The target is a FeoA-like domain-containing ferrous iron transporter protein from Bacillota: MKYCRHMADLSPGDRAVVTDICMNTDMRRRLQDMGLIEGTLVECVGISPLGDPCAYLIRRTVIALRKEDASQVRIRLVA

The starting design is a 92-residue minibinder: SNELDKALIDAGKLALNLEDGEEENNRVLRERFALVKAIASKVKTKEEKRIFRSTLLWLRRILKFAKRNAAKPNPVLDEFIAEVEKIIKELQ

Here is the predicted structure of the unmutated complex.
Amino acid sequence: MKYCRHMADLSPGDRAVVTDICMNTDMRRRLQDMGLIEGTLVECVGISPLGDPCAYLIRRTVIALRKEDASQVRIRLVA
Amino acid sequence: SNELDKALIDAGKLALNLEDGEEENNRVLRERFALVKAIASKVKTKEEKRIFRSTLLWLRRILKFAKRNAAKPNPVLDEFIAEVEKIIKELQ
């Protein structure tokens, strides 16, 4: 079983529930507007060949985020 | 090159509402379409083409995932997928 603390730790196919958004910048608000809030299910759907960005399914949105942003979103893995 | 890498990262950034928001989705899709075409006109070396093709394969997968999970068909999304597939073939 894989240890993941942040959304950036997810591999394609991993699913997780958001437990906290640990940022205090305009990025926090933008992510929340896209539905990335505590309790939301997220799935990693792909990693760009350059290693950045990574794509996620979050509620009713597909987004691609840089690792530096995804690492500020805490999660709990779901089987 | 560093500029190609930045352009590829920018072309890969995406935010699509799968349930509604067609107008905003289409604006994002058309913007990314234009970026992809601009990169296609600038890649020259074998290594640049390899990286571009690899990134397009990833992008195609993400776009197809979005299409499968979207509440309704989107012709602009379909057009972008088709163009990405066309460029992938040309880069072989």

The site centres on a target strand, T61 to L65, whose backbone pairs with a short binder strand. Beside it, target V45, A55, L57 and V62 form a hydrophobic patch under the binder's third helix. A target loop from S48 to P53 meets the first and third helices, and target R60 and R66 supply positive charges.

All structures and outcomes here are computed, and none has been confirmed by experiment. Each variant makes one change to the best design so far, and that change is carried forward only if predicted binding improves.

## Variant 1: I9W

Problem: Is binding impaired by I9W?

Solution: Yes, it is predicted to be impaired. In the binder's first helix, I9 rests against target P53 and R66. With tryptophan there is no reliable model of the complex, perhaps because the ring is too bulky for that space.

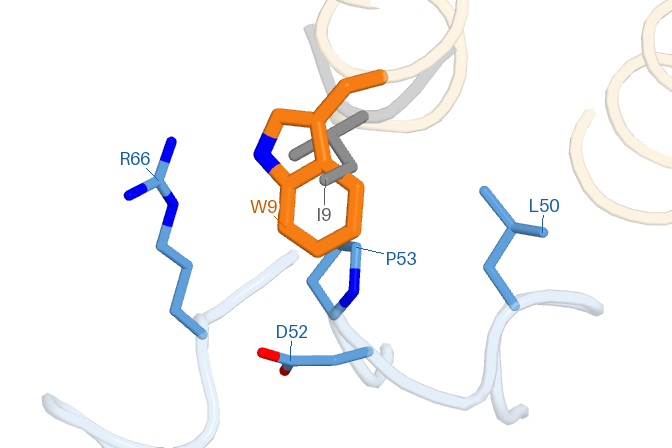
I9W is shown with target L50, D52, P53 and R66, with the old side chain gray, the new one orange and target residues blue. In every panel, a dashed line is a polar contact in that particular model; the text follows the consensus of the predictions, so the two can differ.

## Variant 2: I62K

Problem: Does the I62K variant retain less affinity than the best design so far?

Solution: Yes, its predicted affinity is lower. Binder I62, in the third helix, contacts target A55. The lysine variant cannot be placed with confidence, and burying a charge in the hydrophobic patch is probably costly.

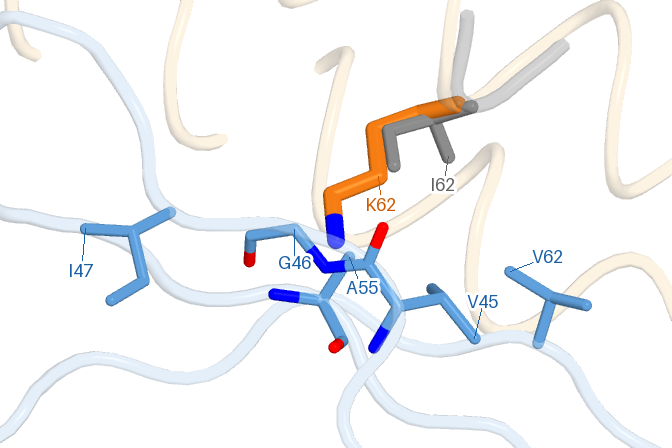
I62K is overlaid on the earlier pose, near target V45, A55 and V62.

## Variant 3: A66S

Problem: Is the A66S variant a stronger binder than the best design so far?

Solution: No, it is modelled as weaker. Binder A66, in the third helix, has no consistent target contact, and the variant's position is uncertain, so contacts do not explain the loss.

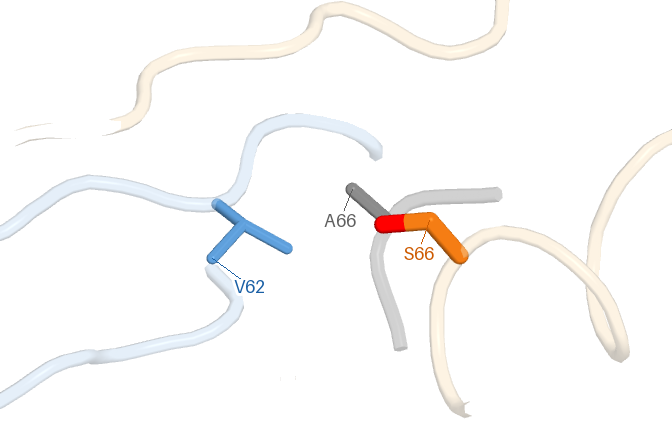
A66S is shown with target V62.

## Variant 4: I62P

Problem: What does I62P do to binding?

Solution: It weakens predicted binding. Isoleucine sits against target A55, whereas proline yields no dependable arrangement. Lacking a backbone amide hydrogen, proline may distort the third helix as well as offering less packing surface.

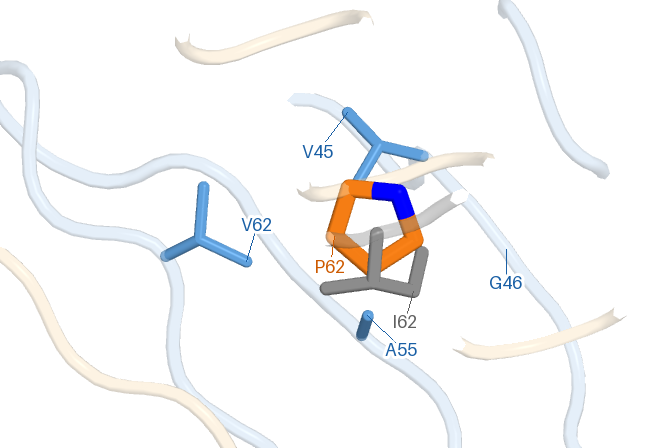
I62P is shown with target V45, G46, A55 and V62.

## Variant 5: L14Q

Problem: Can L14Q be regarded as beneficial for engaging the target?

Solution: No, it is predicted to be detrimental. L14, in the binder's strand, makes a backbone hydrogen bond with target A64. Glutamine could in principle keep that bond, yet the complex becomes uncertain, suggesting that leucine helps position the strand.

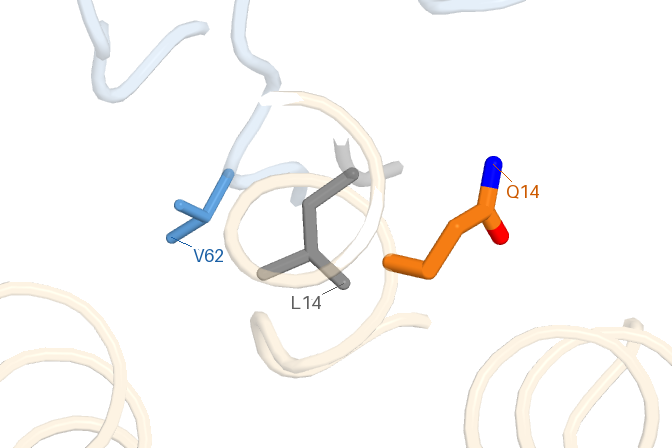
L14Q is overlaid on the earlier pose, near target V62.

## Variant 6: R61W

Problem: Would the R61W variant outcompete the best design so far?

Solution: No, it would be expected to lose. Binder R61, in the third helix, only grazes target G46, and the tryptophan variant has no clear placement. So light a contact leaves the cause unexplained.

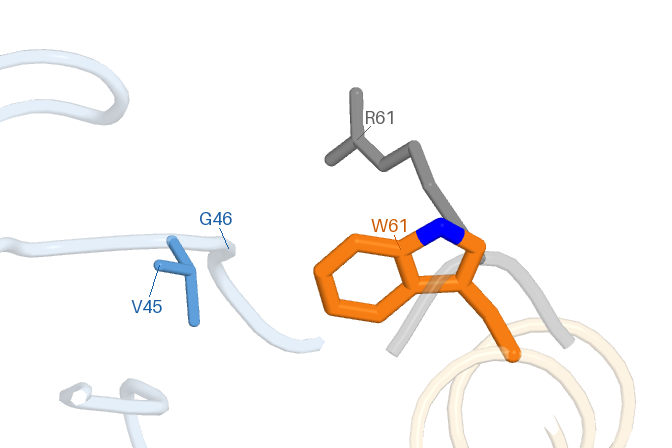
R61W is shown with target V45 and G46.

## Variant 7: L16E

Problem: Does L16E impair binding?

Solution: Yes, computed binding is impaired. Binder L16 pairs backbone to backbone with target V62, but with glutamate no trustworthy complex emerges. A charge is probably ill suited to this largely nonpolar strand junction.

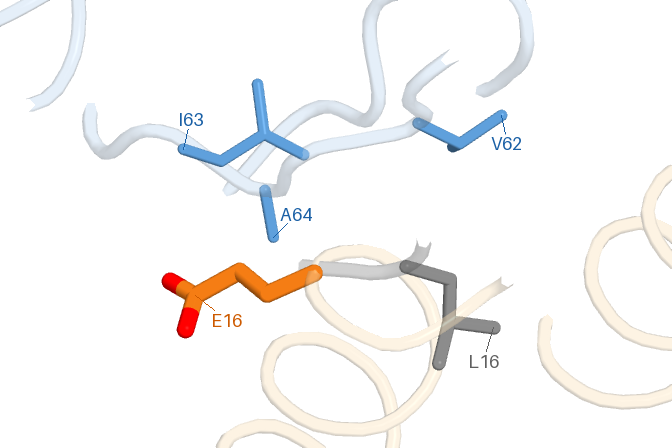
L16E is shown with target V62, I63 and A64.

## Variant 8: E19Y

Problem: Does the E19Y variant hold less affinity than the best design so far?

Solution: Yes, it is predicted to hold less. From a binder loop, E19 lies against target R60 and forms a salt bridge with it. Neutral tyrosine cannot supply that charge pairing, which may be why the variant docks uncertainly.

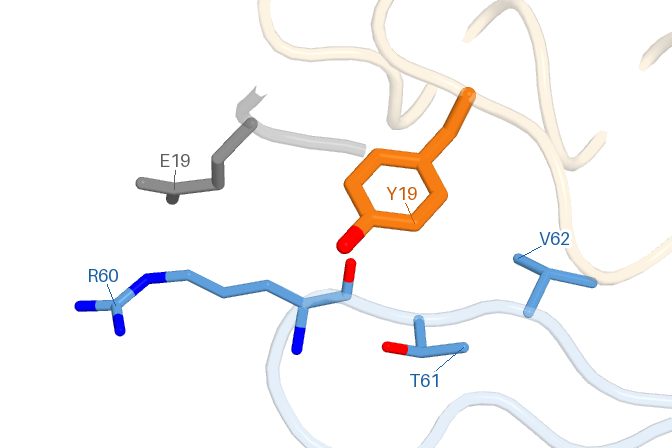
E19Y is overlaid on the earlier pose, near target R60, T61 and V62.

## Variant 9: I9V

Problem: Does I9V make a stronger binder than the best design so far?

Solution: No, the prediction is a weaker one. Valine is a carbon short of the isoleucine that reaches target P53 and R66, and its contacts cannot be assigned. Since tryptophan also loses, the position seems to need a close fit.

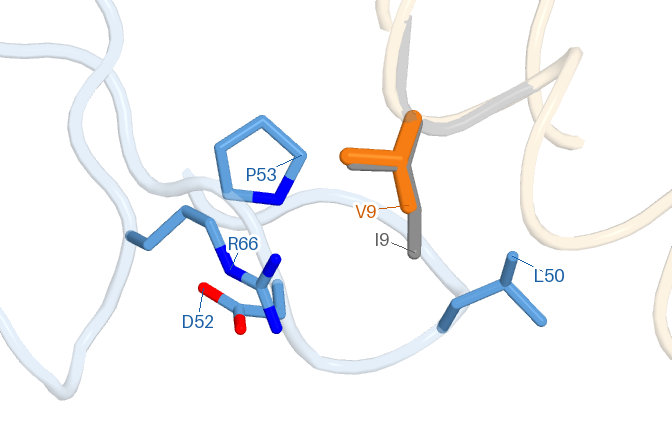
I9V is shown with target L50, D52, P53 and R66.

## Variant 10: L14A

Problem: How does L14A affect binding?

Solution: It weakens modelled binding. The strand's backbone bond to target A64 can no longer be established with confidence. Together with L14Q, this suggests that the strand needs a sizeable hydrophobic side chain here, possibly to brace the binder's own fold.

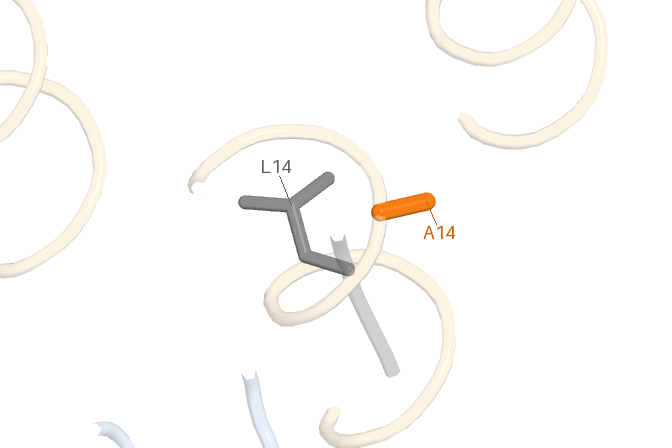
L14A is overlaid on the earlier pose, with no target residue close enough to draw.

## Variant 11: L8V

Problem: Is L8V beneficial for engaging the target?

Solution: No, its computed effect is detrimental. L8, in the binder's first helix, leans on target L50, while the valine variant's placement is unresolved. Valine has less reach and favors helices less, and either could matter.

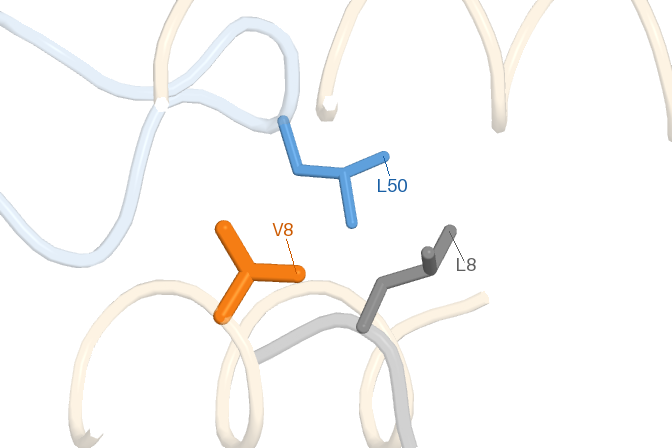
L8V is overlaid on the earlier pose, near target L50.

## Variant 12: W58N

Problem: Would the W58N variant beat the best design so far to the target?

Solution: No, it is predicted to lose. From the third helix, W58 covers target G46, I47, S48, P49 and P53 and hydrogen bonds to the I47 backbone. Asparagine gives no convincing complex, probably because a small polar group cannot replace that broad ring.

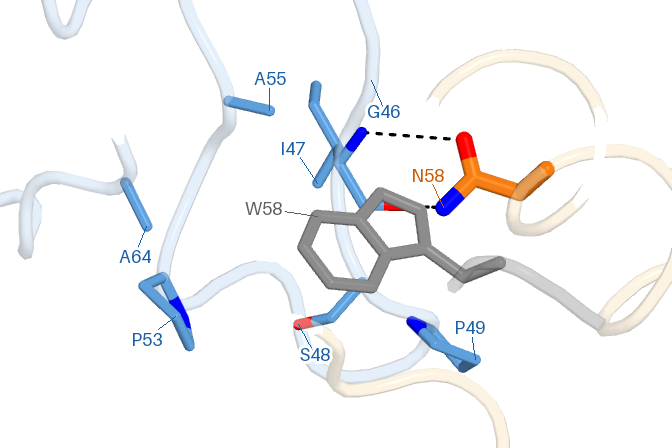
W58N is shown with target G46 to P49, P53, A55 and A64.

## Variant 13: T55F

Problem: Is binding impaired by T55F?

Solution: Not at all; predicted binding is greatly enhanced, and T55F is carried forward. In the third helix, T55 brushes target P49, and F55 only skims target S48 and P49. Elsewhere, binder D5 loses contact with target L50, and binder W58 loses its hydrogen bond to target I47. These contacts do not explain so large a gain, though phenylalanine might stabilize the binder's helical packing.

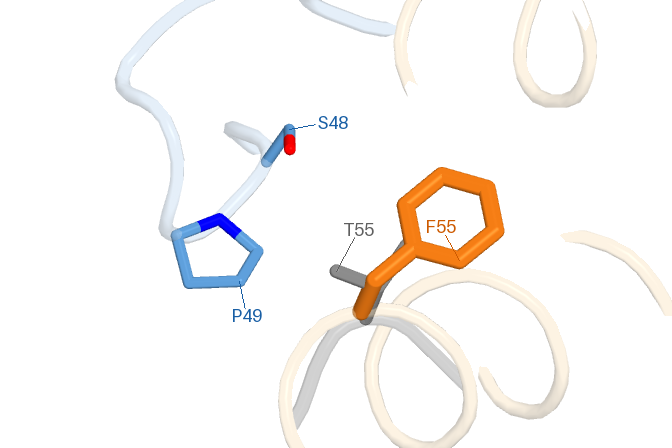
T55F is shown with target S48 and P49.

## Variant 14: E19D

Problem: Does the E19D variant retain less affinity than the best design so far?

Solution: No, it is predicted to hold more, so E19D joins T55F. Like glutamate, aspartate lies against target R60 and forms the salt bridge. With the contacts unchanged, one possible reason is that the shorter side chain gives up less freedom on pairing.

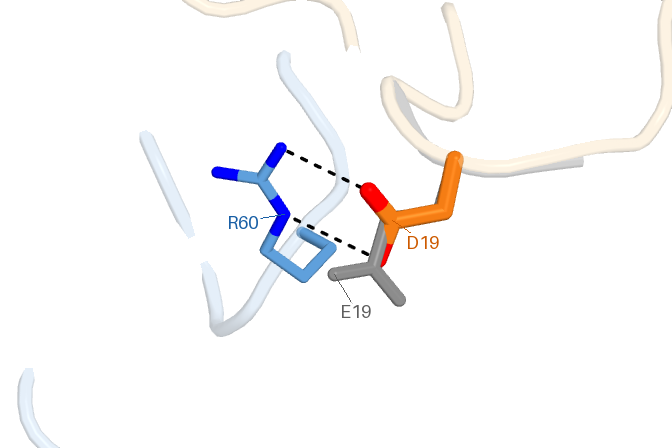
E19D is shown with target R60.

## Variant 15: L16Q

Problem: Is the L16Q variant a stronger binder than the best design so far?

Solution: No, it is modelled as far weaker, and L16 stays. The backbone bond to target V62 gives way to glancing contacts with target M34, T61, V62 and I63. Binder A15 also leaves target I63. Binder W58 trades its packing and hydrogen bond at target G46 for a bond to target I47, and binder K13 meets target R66. As with glutamate, a polar side chain appears to unsettle the strand pairing.

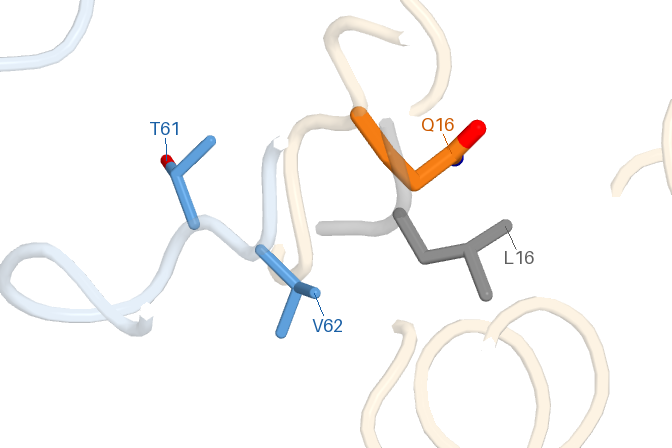
L16Q is shown with target T61 and V62.

## Variant 16: I62F

Problem: What does I62F do to binding?

Solution: It sharply weakens predicted binding, so isoleucine stays. Binder I62 now contacts target V45 and A55. Phenylalanine keeps A55, loses V45 and reaches target V62, I63 and A64, where it may crowd the paired strands. Alongside the lysine and proline results, this suggests that shape matters as well as hydrophobicity.

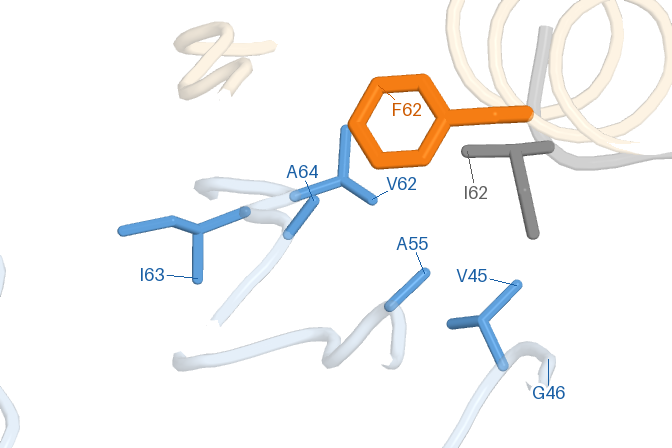
I62F is shown with target V45, G46, A55 and V62 to A64.

## Variant 17: K13T

Problem: Can K13T be regarded as beneficial for engaging the target?

Solution: Yes, it is predicted to be beneficial, and it is kept. In a binder loop, K13 holds a positive charge near target R66, whereas neutral T13 nestles against target P53 and R66. Binder I9 gains packing with target D52, as does binder L14 with target A64. Relief of charge repulsion plausibly allows a closer fit.

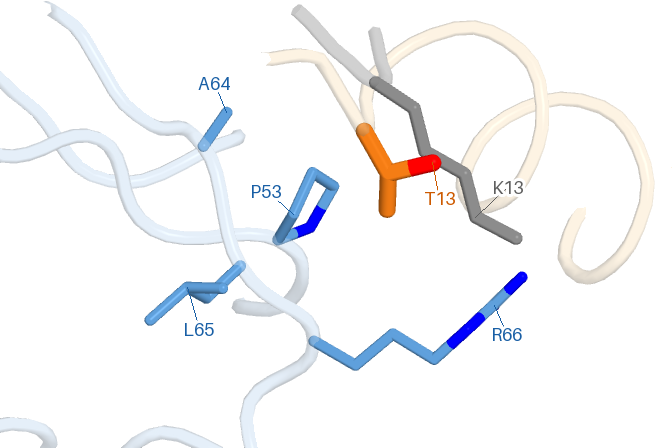
K13T is shown with target P53, A64, L65 and R66.

## The resulting design

The best design overall combines T55F, E19D and K13T, and is predicted to bind far better than the start, with a confidently modelled interface: SNELDKALIDAGTLALNLDDGEEENNRVLRERFALVKAIASKVKTKEEKRIFRSFLLWLRRILKFAKRNAAKPNPVLDEFIAEVEKIIKELQ

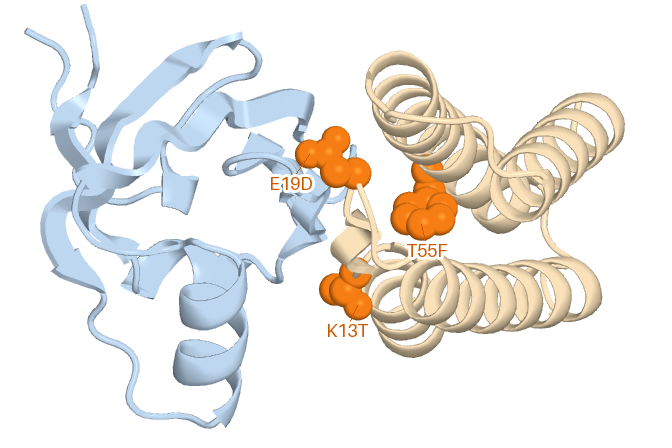
The final complex shows the target in pale blue and the binder in pale orange, with side chains that differ from the start as orange spheres.

## What this target wants

The predictions favor a binder whose L14, L16 and L18 make backbone hydrogen bonds with target A64, V62 and R60, with leucine preferred over the alternatives tried at 14 and 16. On the third helix, they favor the broad ring of W58 against the target loop and a compact, branched I62 on the hydrophobic patch, which binder F65 also covers. Phenylalanine is strongly preferred to threonine at binder position 55, despite little direct contact. On the first helix, L8 suits target L50, and I9 suits target P53 and R66.

Near the target's arginines, the predictions favor a short acid at binder position 19 facing R60 and a small neutral residue at 13 beside R66, which also forms a salt bridge with binder D10. They disfavor polar replacements at binder positions 14, 16, 58 and 62, shorter side chains at 8, 9 and 14, aromatic rings at 9, 19, 61 and 62, proline at 62 and serine at 66.